Interviewer: What chemical problem does this site pose for a binder?

Designer: The target, a PTS EIIB type-3 domain-containing protein from Photobacterium, mixes greasy side chains with glycines, polar groups and positive charges. A binder has to cover the nonpolar parts while compensating any polar group it takes away from water.

Interviewer: The target sequence is: MSIFFDRHLNDEIDDRKIISIVCGGGLTSSMLAQRMQKFIDESELPYYVMYSGIPSLEDADFLSLYADKIEVVYISPQVHHNYTLAKECMAPFNIPVFKIDGKVFGTMDYRVVVSDALACISQRNKEAE

The starting minibinder, 63 residues long, is: NEKMKIFRKKFLEESKNVKTEEEAIKVMQRIYKEIVDYDDDYSELFIMVEKLLKKLMKKLKNQ

Folding the sequences together gives this model.
């Protein structure tokens, strides 16, 4: 039900990095994030899938709590028109932002989103070497 | 507008006899696919479907 974000996730996240799903408050995005997390856990990958609202990207508390752990942001189709804002918000932290394809989102193809996230993270790690 | 009316009607018709959350999700997925095939500018239609799904899920939890 949170429009912005959950302030109390850091104990659950522990030492994992974050794949962030950002939306306009819909149930579909939270279900997608849950399925991504289940698949990640079953694959023994060290990532937390976070769900938050688009306004969270401008929120000082959200950024203070989570920005240093976030590897990549995906925005849902409902907020694709906020893509430029999301990129501007994430640029100071060098966090890439991508739009989730409408067909991928509509079918809740969580494996495709996880695969894309892992490829992005792998490329970022190579460039940081 | 006219595409909003079309897809609202489709969602309501397909969800009339839905009894479980899993069935509701399947209706949502079919409608999202039809929307994407119908229009490249689908953000507002997706927003509408999310609102309808939320109402449907609330109804199912009250049963």
């Amino acid at each position: 039900m949170s429009i912005f974000f959950d302030r109390h996730l850091n104990d659950e996240i522990d030492d994992r990095k974050i794949i962030s799903i950002v939306c306009g408050g819909g149930l579909t995005s939270s279900m997608l994030a849950q399925r991504m997390q289940k698949f990640i856990d079953e694959s023994e990958l060290p990532y937390y899938v976070m769900y938050s609202g688009i306004p969270s990207l401008e929120d000082a508390d959200f950024l203070s709590l989570y920005a240093d752990k976030i590897e990549v942001v995906y925005i849902s189709p409902q907020v694709h028109h906020n893509y430029t804002l999301a990129k501007e918000c994430m640029a100071p932290f060098n966090i890439p932002v991508f739009k989730i394809d409408g067909k991928v989102f509509g079918t809740m193809d969580y494996r495709v989103v996880v695969s894309d996230a892992l490829a992005c993270i792998s490329q970022r790690n190579k460039e940081a070497e | 507008n006219e595409k909003m009316k079309i897809f609202r009607k489709k969602f309501l018709e397909e969800s009339k006899n839905v009894k479980t959350e899993e069935e509701a999700i399947k209706v949502m997925q079919r409608i999202y696919k039809e929307i994407v095939d119908y229009d490249d500018d689908y953000s507002e239609l997706f927003i509408m479907v999310e609102k309808l799904l939320k109402k449907l899920m609330k109804k199912l939890k009250n049963q």

How is each variant judged?

Designer: Against the template, meaning the best design so far. Every structure and effect here comes from comparing computed predictions, and none is measured.

Interviewer: Is the binder variant Q29R+E50S expected to keep, gain or lose binding?

Designer: Likely to lose binding. The swaps add a positive charge to the binder's helix 2 and remove a negative one from helix 3. Neither the start nor the variant is placed reliably on the target, so contacts cannot explain the loss. The start remains the template.

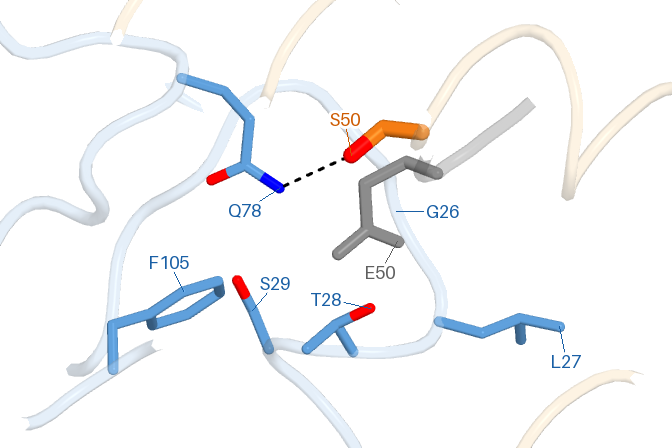
E50S is shown near target G26, L27, T28 and Q78, with the old side chain gray, the new one orange and target residues blue. The close-ups each come from a single predicted structure, whose polar contacts are dashed; the text follows the consensus of the predictions, so the two can differ.

Interviewer: What's Y32F+D40P+K54E+M57F likely to do to binding?

Designer: Likely enhance it, and a credible complex now appears. Binder F32, in helix 2, rests on target G106, while F57, in helix 3, meets target L27. Binder E54 only grazes that leucine, and P40, in a loop, makes no lasting contact. Phenyl rings plausibly suit a flat glycine surface and a greasy leucine, but no swap can be credited alone. All four carry forward.

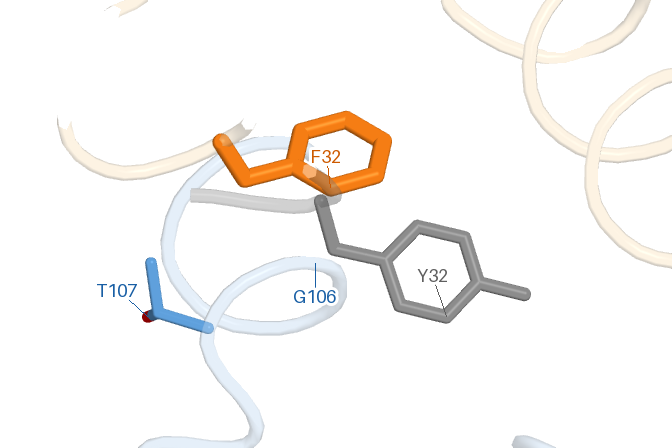
Y32F is shown by target G106 and T107, with the old binder laid onto the new pose.

Interviewer: Rate E50D as positive, negative or null for affinity.

Designer: Positive, most likely. The binder's glutamate, in helix 3, already lies against target G26 and hydrogen-bonds to the backbone of L27 and T28 and to the T28 side chain. Aspartate keeps all that, packs against T28 and adds a hydrogen bond to target Q78. Being one carbon shorter probably seats the carboxylate better. Elsewhere some contacts fade, while binder F32 gains target K103 and T107. D50 joins the template.

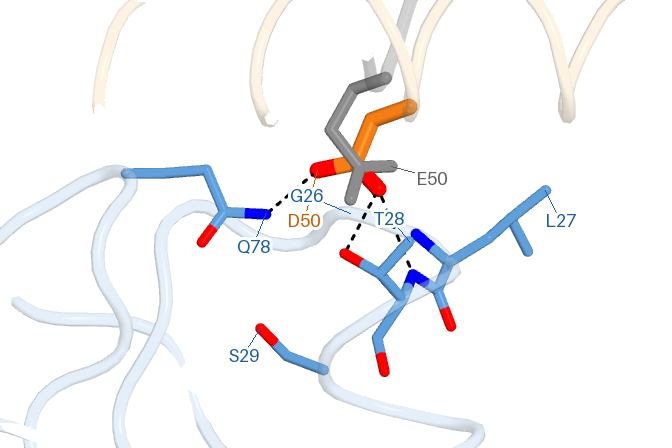
E50D is shown among target G26, L27, T28, S29 and Q78.

Interviewer: Say we engineer I25D+F32P+E54P into the binder. Gain, loss or no real change?

Designer: A large predicted loss, with no dependable placement left. Binder I25 covers target M31 and M108 in the template, an unwelcoming spot for a charge. The prolines fall within helices 2 and 3, where they could disrupt backbone hydrogen bonding. Any of these may be responsible.

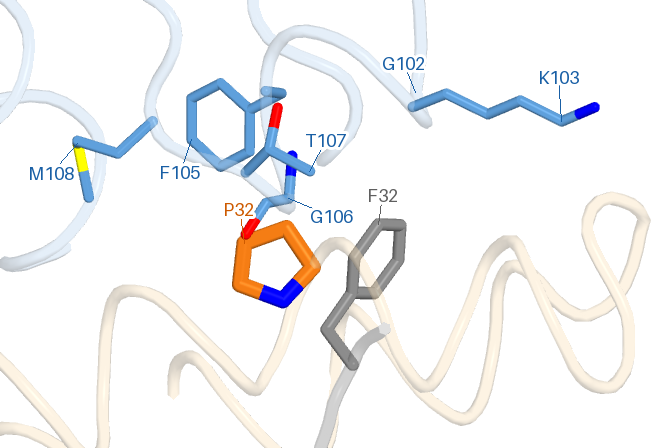
F32P is laid onto the earlier pose, near target K103, G106 and T107.

Interviewer: Should F32K+F46R keep, gain or lose binding?

Designer: Likely to lose a great deal. Binder F46, in helix 3, normally nestles among target P77, Q78, F105 and G106, with binder F32 covering the adjoining surface. The variant has no convincing docked position. Flexible cations are presumably poor substitutes for those rings, especially near the target's positive K103.

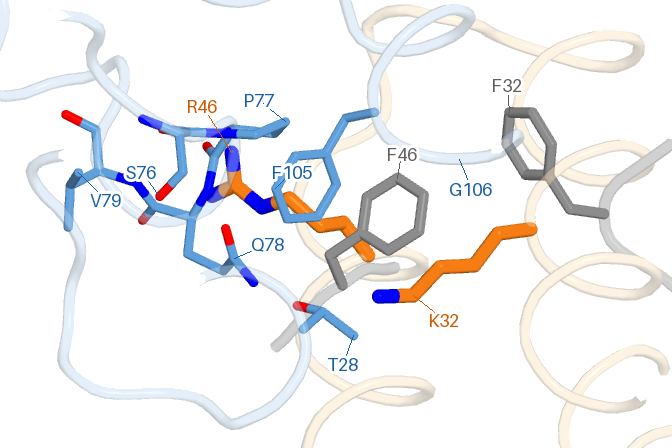
F46R+F32K is laid onto the earlier pose, near target P77, Q78, F105 and G106.

Interviewer: What's F32M+V36L+E54D+F57Y likely to do?

Designer: Likely diminish binding sharply. The swaps look mild, yet they alter the binder's F32 ring, its V36 against target K103, and its F57 against target L27 and M31, along with the marginal E54. The complex becomes too uncertain to show which matters.

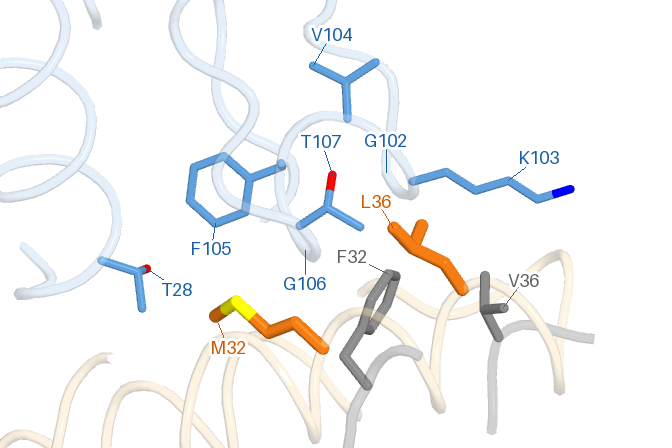
F32M+V36L is laid onto the earlier pose, near target K103, G106 and T107.

Interviewer: Is K33E+L53M positive, negative or null for affinity?

Designer: Null, most likely. Binder K33, in helix 2, leans on target T107, whereas glutamate just brushes T107 and K103. At binder position 53, in helix 3, either side chain only skims target L27 and T28. Gains and losses elsewhere may offset each other, and the template stays.

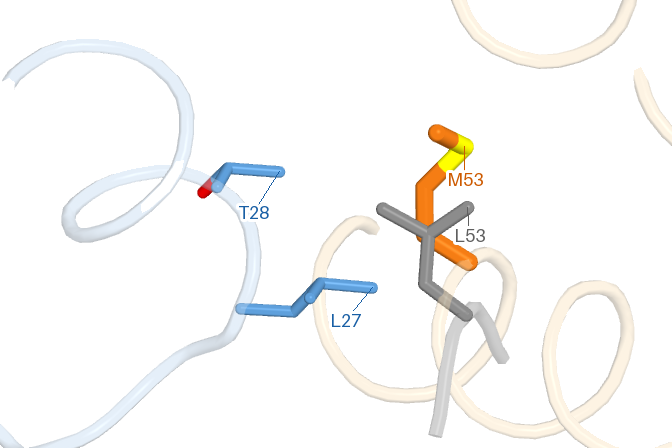
L53M is shown beside target L27 and T28.

Interviewer: Suppose we make F46L alone. Gain, loss or no real change?

Designer: A large loss is predicted. Leucine still reaches target P77, Q78 and F105 but misses G106, and binder F32 slips off target T107. Since this is a lone swap, it suggests that being hydrophobic is not enough here: the site seems to need the breadth of the phenyl ring.

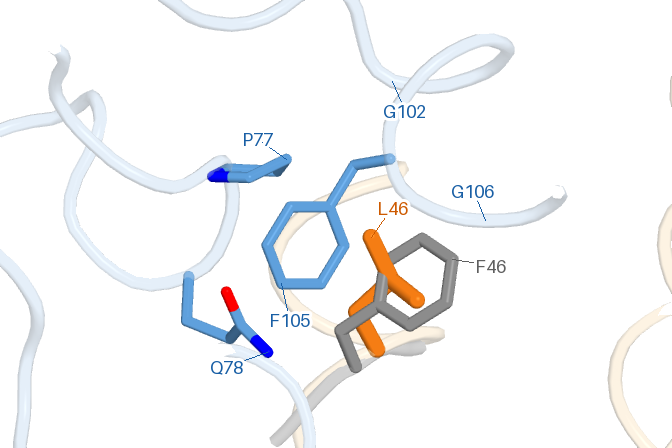
F46L is shown among target P77, Q78, G102, F105 and G106.

Interviewer: Do you expect E21D+V36A+L53V+F57L to keep, gain or lose binding?

Designer: Likely to lose it, by a wide margin. Every swap shrinks a side chain, including binder V36 on target K103 and binder F57 on target L27 and M31. Thinner coverage is a reasonable guess at the cause, but there is no trustworthy complex to inspect.

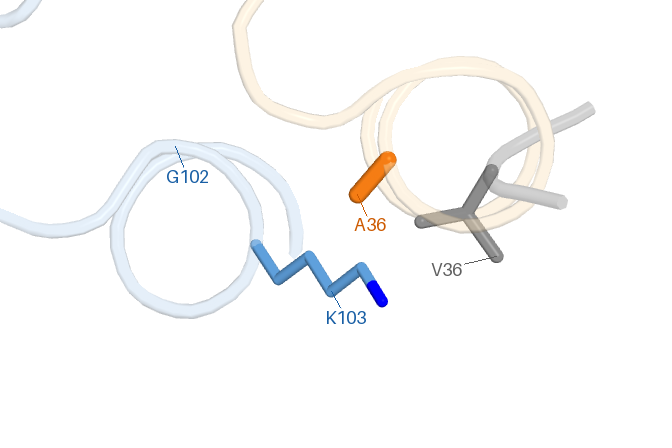
V36A is laid onto the earlier pose, near target G102 and K103.

Interviewer: What's the likely effect of M4L+I25V+I31L?

Designer: Likely enhanced binding. Binder V25, in helix 2, keeps target M31 but lets go of M108, while binder E21 settles more fully onto M31. Binder positions 4 and 31 have no consistent target contact before or after, so they might act through the binder's own fold. The contacts don't clearly explain the gain. All three swaps enter the template.

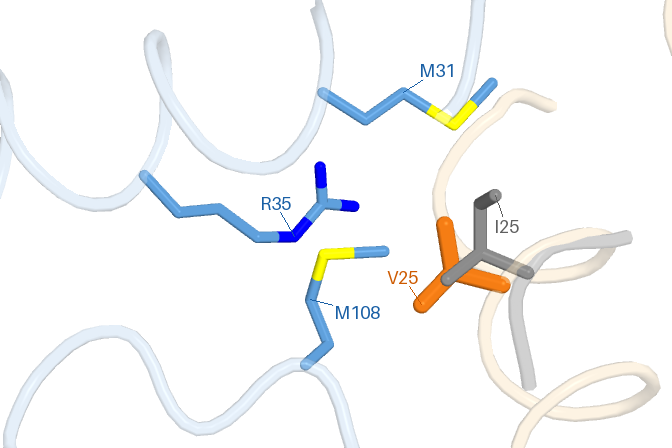
I25V is shown near target M31, R35 and M108.

Interviewer: Rate F46H+E54Y for affinity: positive, negative or null?

Designer: Strongly negative, most likely. Histidine stays in the same hollow and even hydrogen-bonds to the backbone of target G102, but it loses G106, as leucine does. Binder Y54 hardly reaches target L27, which E54 now lies against, and binder F32 loses target K103 and T107. The new hydrogen bond apparently cannot repay the lost packing, though either swap could be at fault.

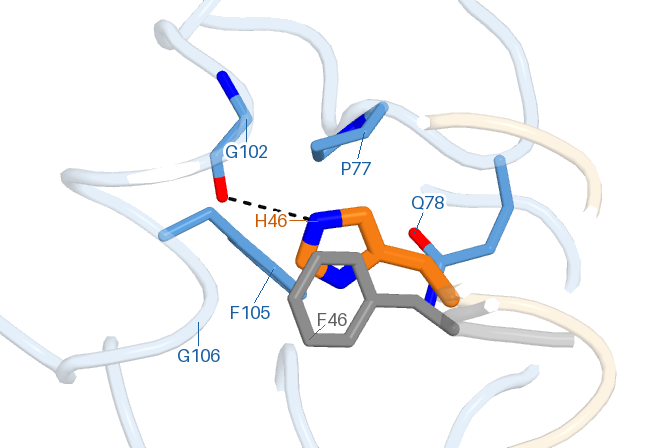
F46H is shown among target P77, Q78, G102, F105 and G106.

Interviewer: Say we introduce E2K+E22D. Gain, loss or no real change?

Designer: A predicted gain. Binder E22, in helix 2, has no stable partner on the target, but D22 forms a salt bridge with target R35. The charge is the same, so the shorter side chain may simply present it better. Position 2, in the binder's helix 1, stays out of the interface, although K2 could contribute indirectly. Both are kept.

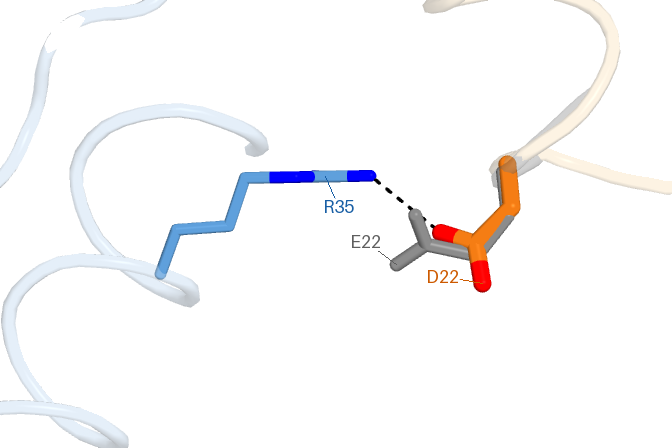
E22D is shown beside target R35.

Interviewer: Would F32M+I47V be expected to keep, gain or lose binding?

Designer: Likely to lose it heavily. Binder M32 retains target G106 but trades K103 and T107 for T28 and F105. Binder V47, in helix 3, touches target Q78 just as isoleucine does. Farther away, the salt bridge to target R35 disappears, along with some packing on target M31 and M108, which suggests that helix 2 sits differently.

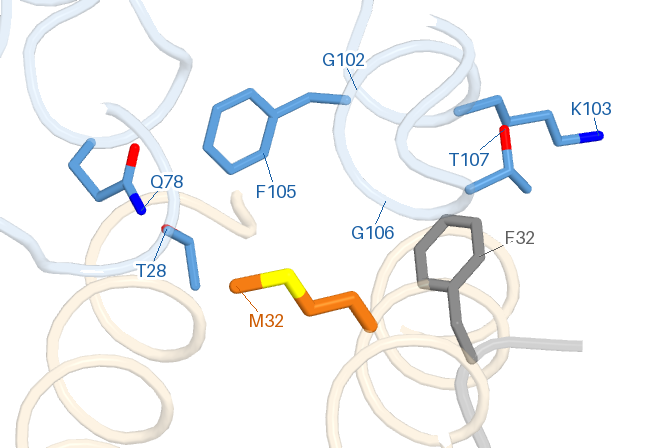
F32M is shown near target T28, K103, F105, G106 and T107.

Interviewer: What's V36Y+L53V likely to do to binding?

Designer: Likely next to nothing. Binder Y36 keeps target K103 and adds T107, while V53 keeps target L27 but gives up M31, which L53 reaches in this template. Binder D50 also loses its hydrogen bond to the target's L27 backbone. The changes may cancel, and neither swap is adopted.

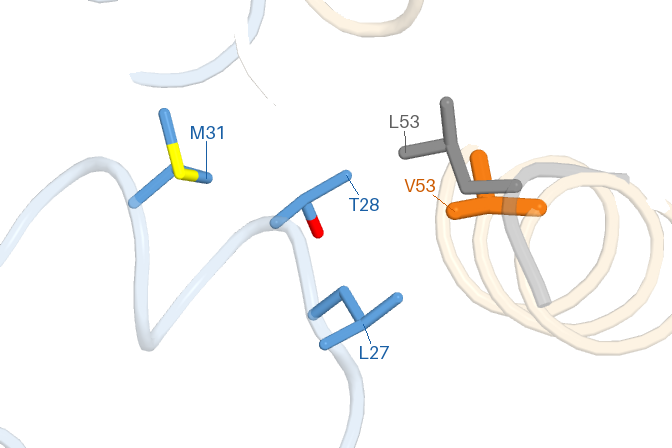
L53V is shown near target L27, T28 and M31.

Interviewer: Positive, negative or null for Q29L+F32Y+I47L+L53F?

Designer: Very negative, most likely, and the binder no longer finds a clear position. Leucine cannot make the hydrogen bond from binder Q29 to the backbone of target T107, and tyrosine puts a hydroxyl back on the ring over target G106. The other swaps reshape side chains facing target Q78, L27 and M31. Their separate costs are unknown.

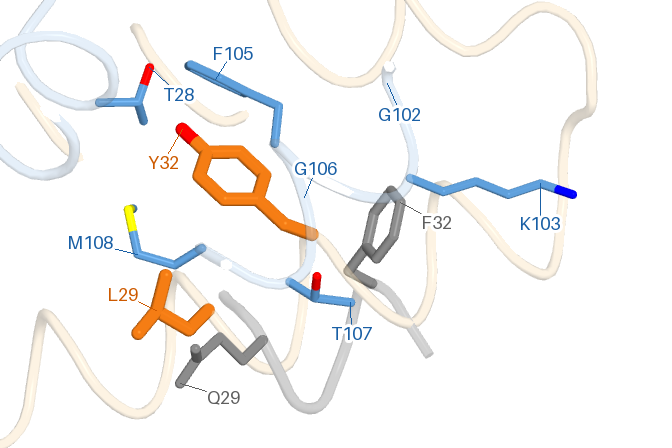
F32Y+Q29L is laid onto the earlier pose, near target K103, G106, T107 and M108.

Interviewer: Say we build Q29N+F32Y+V36I+I47V. Gain, loss or no real change?

Designer: A large computed loss, again without a reliable complex. Asparagine keeps the amide but may fall short of target T107, and tyrosine's hydroxyl may fit poorly. The binder's side chains facing target K103 and Q78 also change, so both explanations remain tentative.

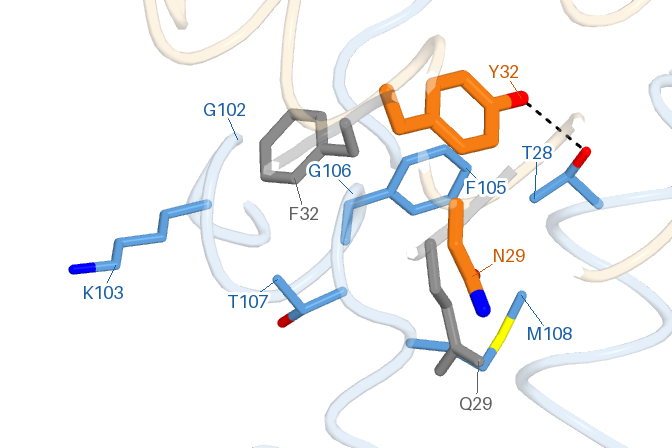
F32Y+Q29N is shown near target K103, G106, T107 and M108.

Interviewer: Is E21R+F32H+F46D expected to keep, gain or lose binding?

Designer: Likely to lose it severely, leaving no well-defined arrangement. Both central phenylalanines of the binder turn polar, and burying aspartate against target P77 and F105 would probably be costly. Binder position 21 also reverses charge beside target M31.

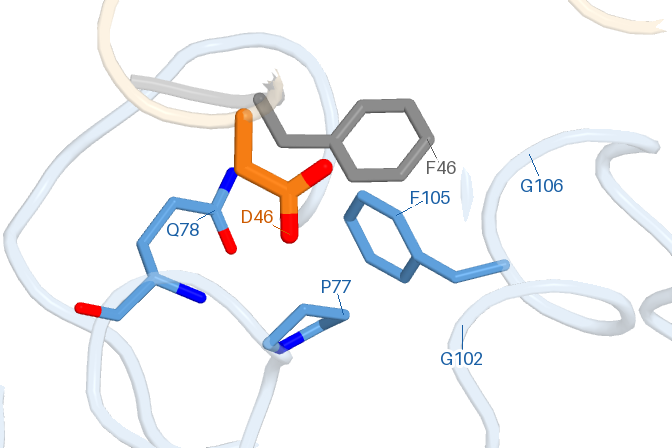
F46D is laid onto the earlier pose, near target P77, Q78, F105 and G106.

Interviewer: What's Q29S likely to do to binding?

Designer: Likely diminish it. Serine still touches target T107 but loses the hydrogen bond to its backbone, presumably for lack of reach. Binder S43 also loses its bond to the backbone of target P77. New contacts, including a salt bridge from binder E21 to target R35, don't appear to compensate, so Q29 stays.

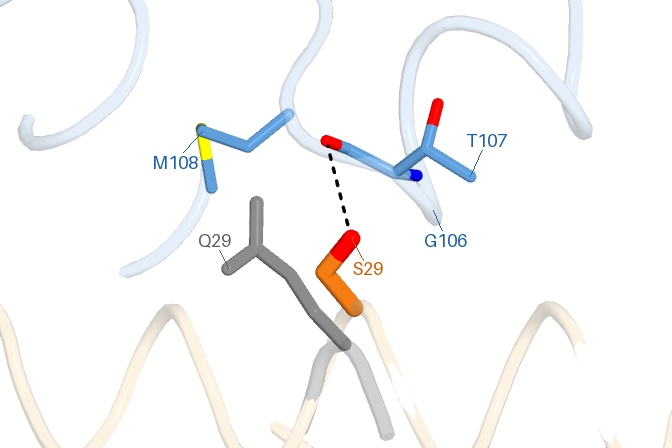
Q29S is shown beside target G106, T107 and M108.

Interviewer: Which design comes out best overall?

Designer: The one carrying E2K+M4L+E22D+I25V+I31L+Y32F+D40P+E50D+K54E+M57F. It is predicted to bind far better than the start, with a confidently modelled interface.

Its sequence is: NKKLKIFRKKFLEESKNVKTEDEAVKVMQRLFKEIVDYDPDYSELFIMVDKLLEKLFKKLKNQ

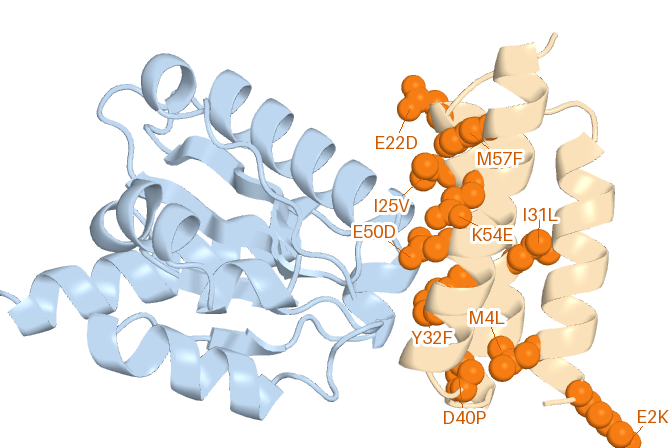
The whole final complex shows the target in pale blue and the binder in pale orange, with side chains that differ from the start as orange spheres.

Interviewer: So what does this target want from a binder?

Designer: The predictions favor a face built from helices 2 and 3 with phenylalanines at its centre: binder F46 against target P77, Q78, F105 and G106, and binder F32 across target K103, G106 and T107. A lone swap supports F46. Every replacement of F32 also fares badly, but always alongside other changes.

They also favor polar side chains of suitable length. The binder's short D50 engages target Q78 and the backbone around L27 and T28, its longer Q29 reaches the target's T107 backbone, and its D22 pairs with target R35. Binder S43 bonds to the backbone of target P77 and Q78, while nonpolar V25, L53 and F57 together cover target L27, M31 and, in the final model, M108.

Binder positions 33, 36 and 53 appear to tolerate some variation. The predictions argue against shrinking the central rings or making them polar, shortening Q29, and putting proline inside the contact helices.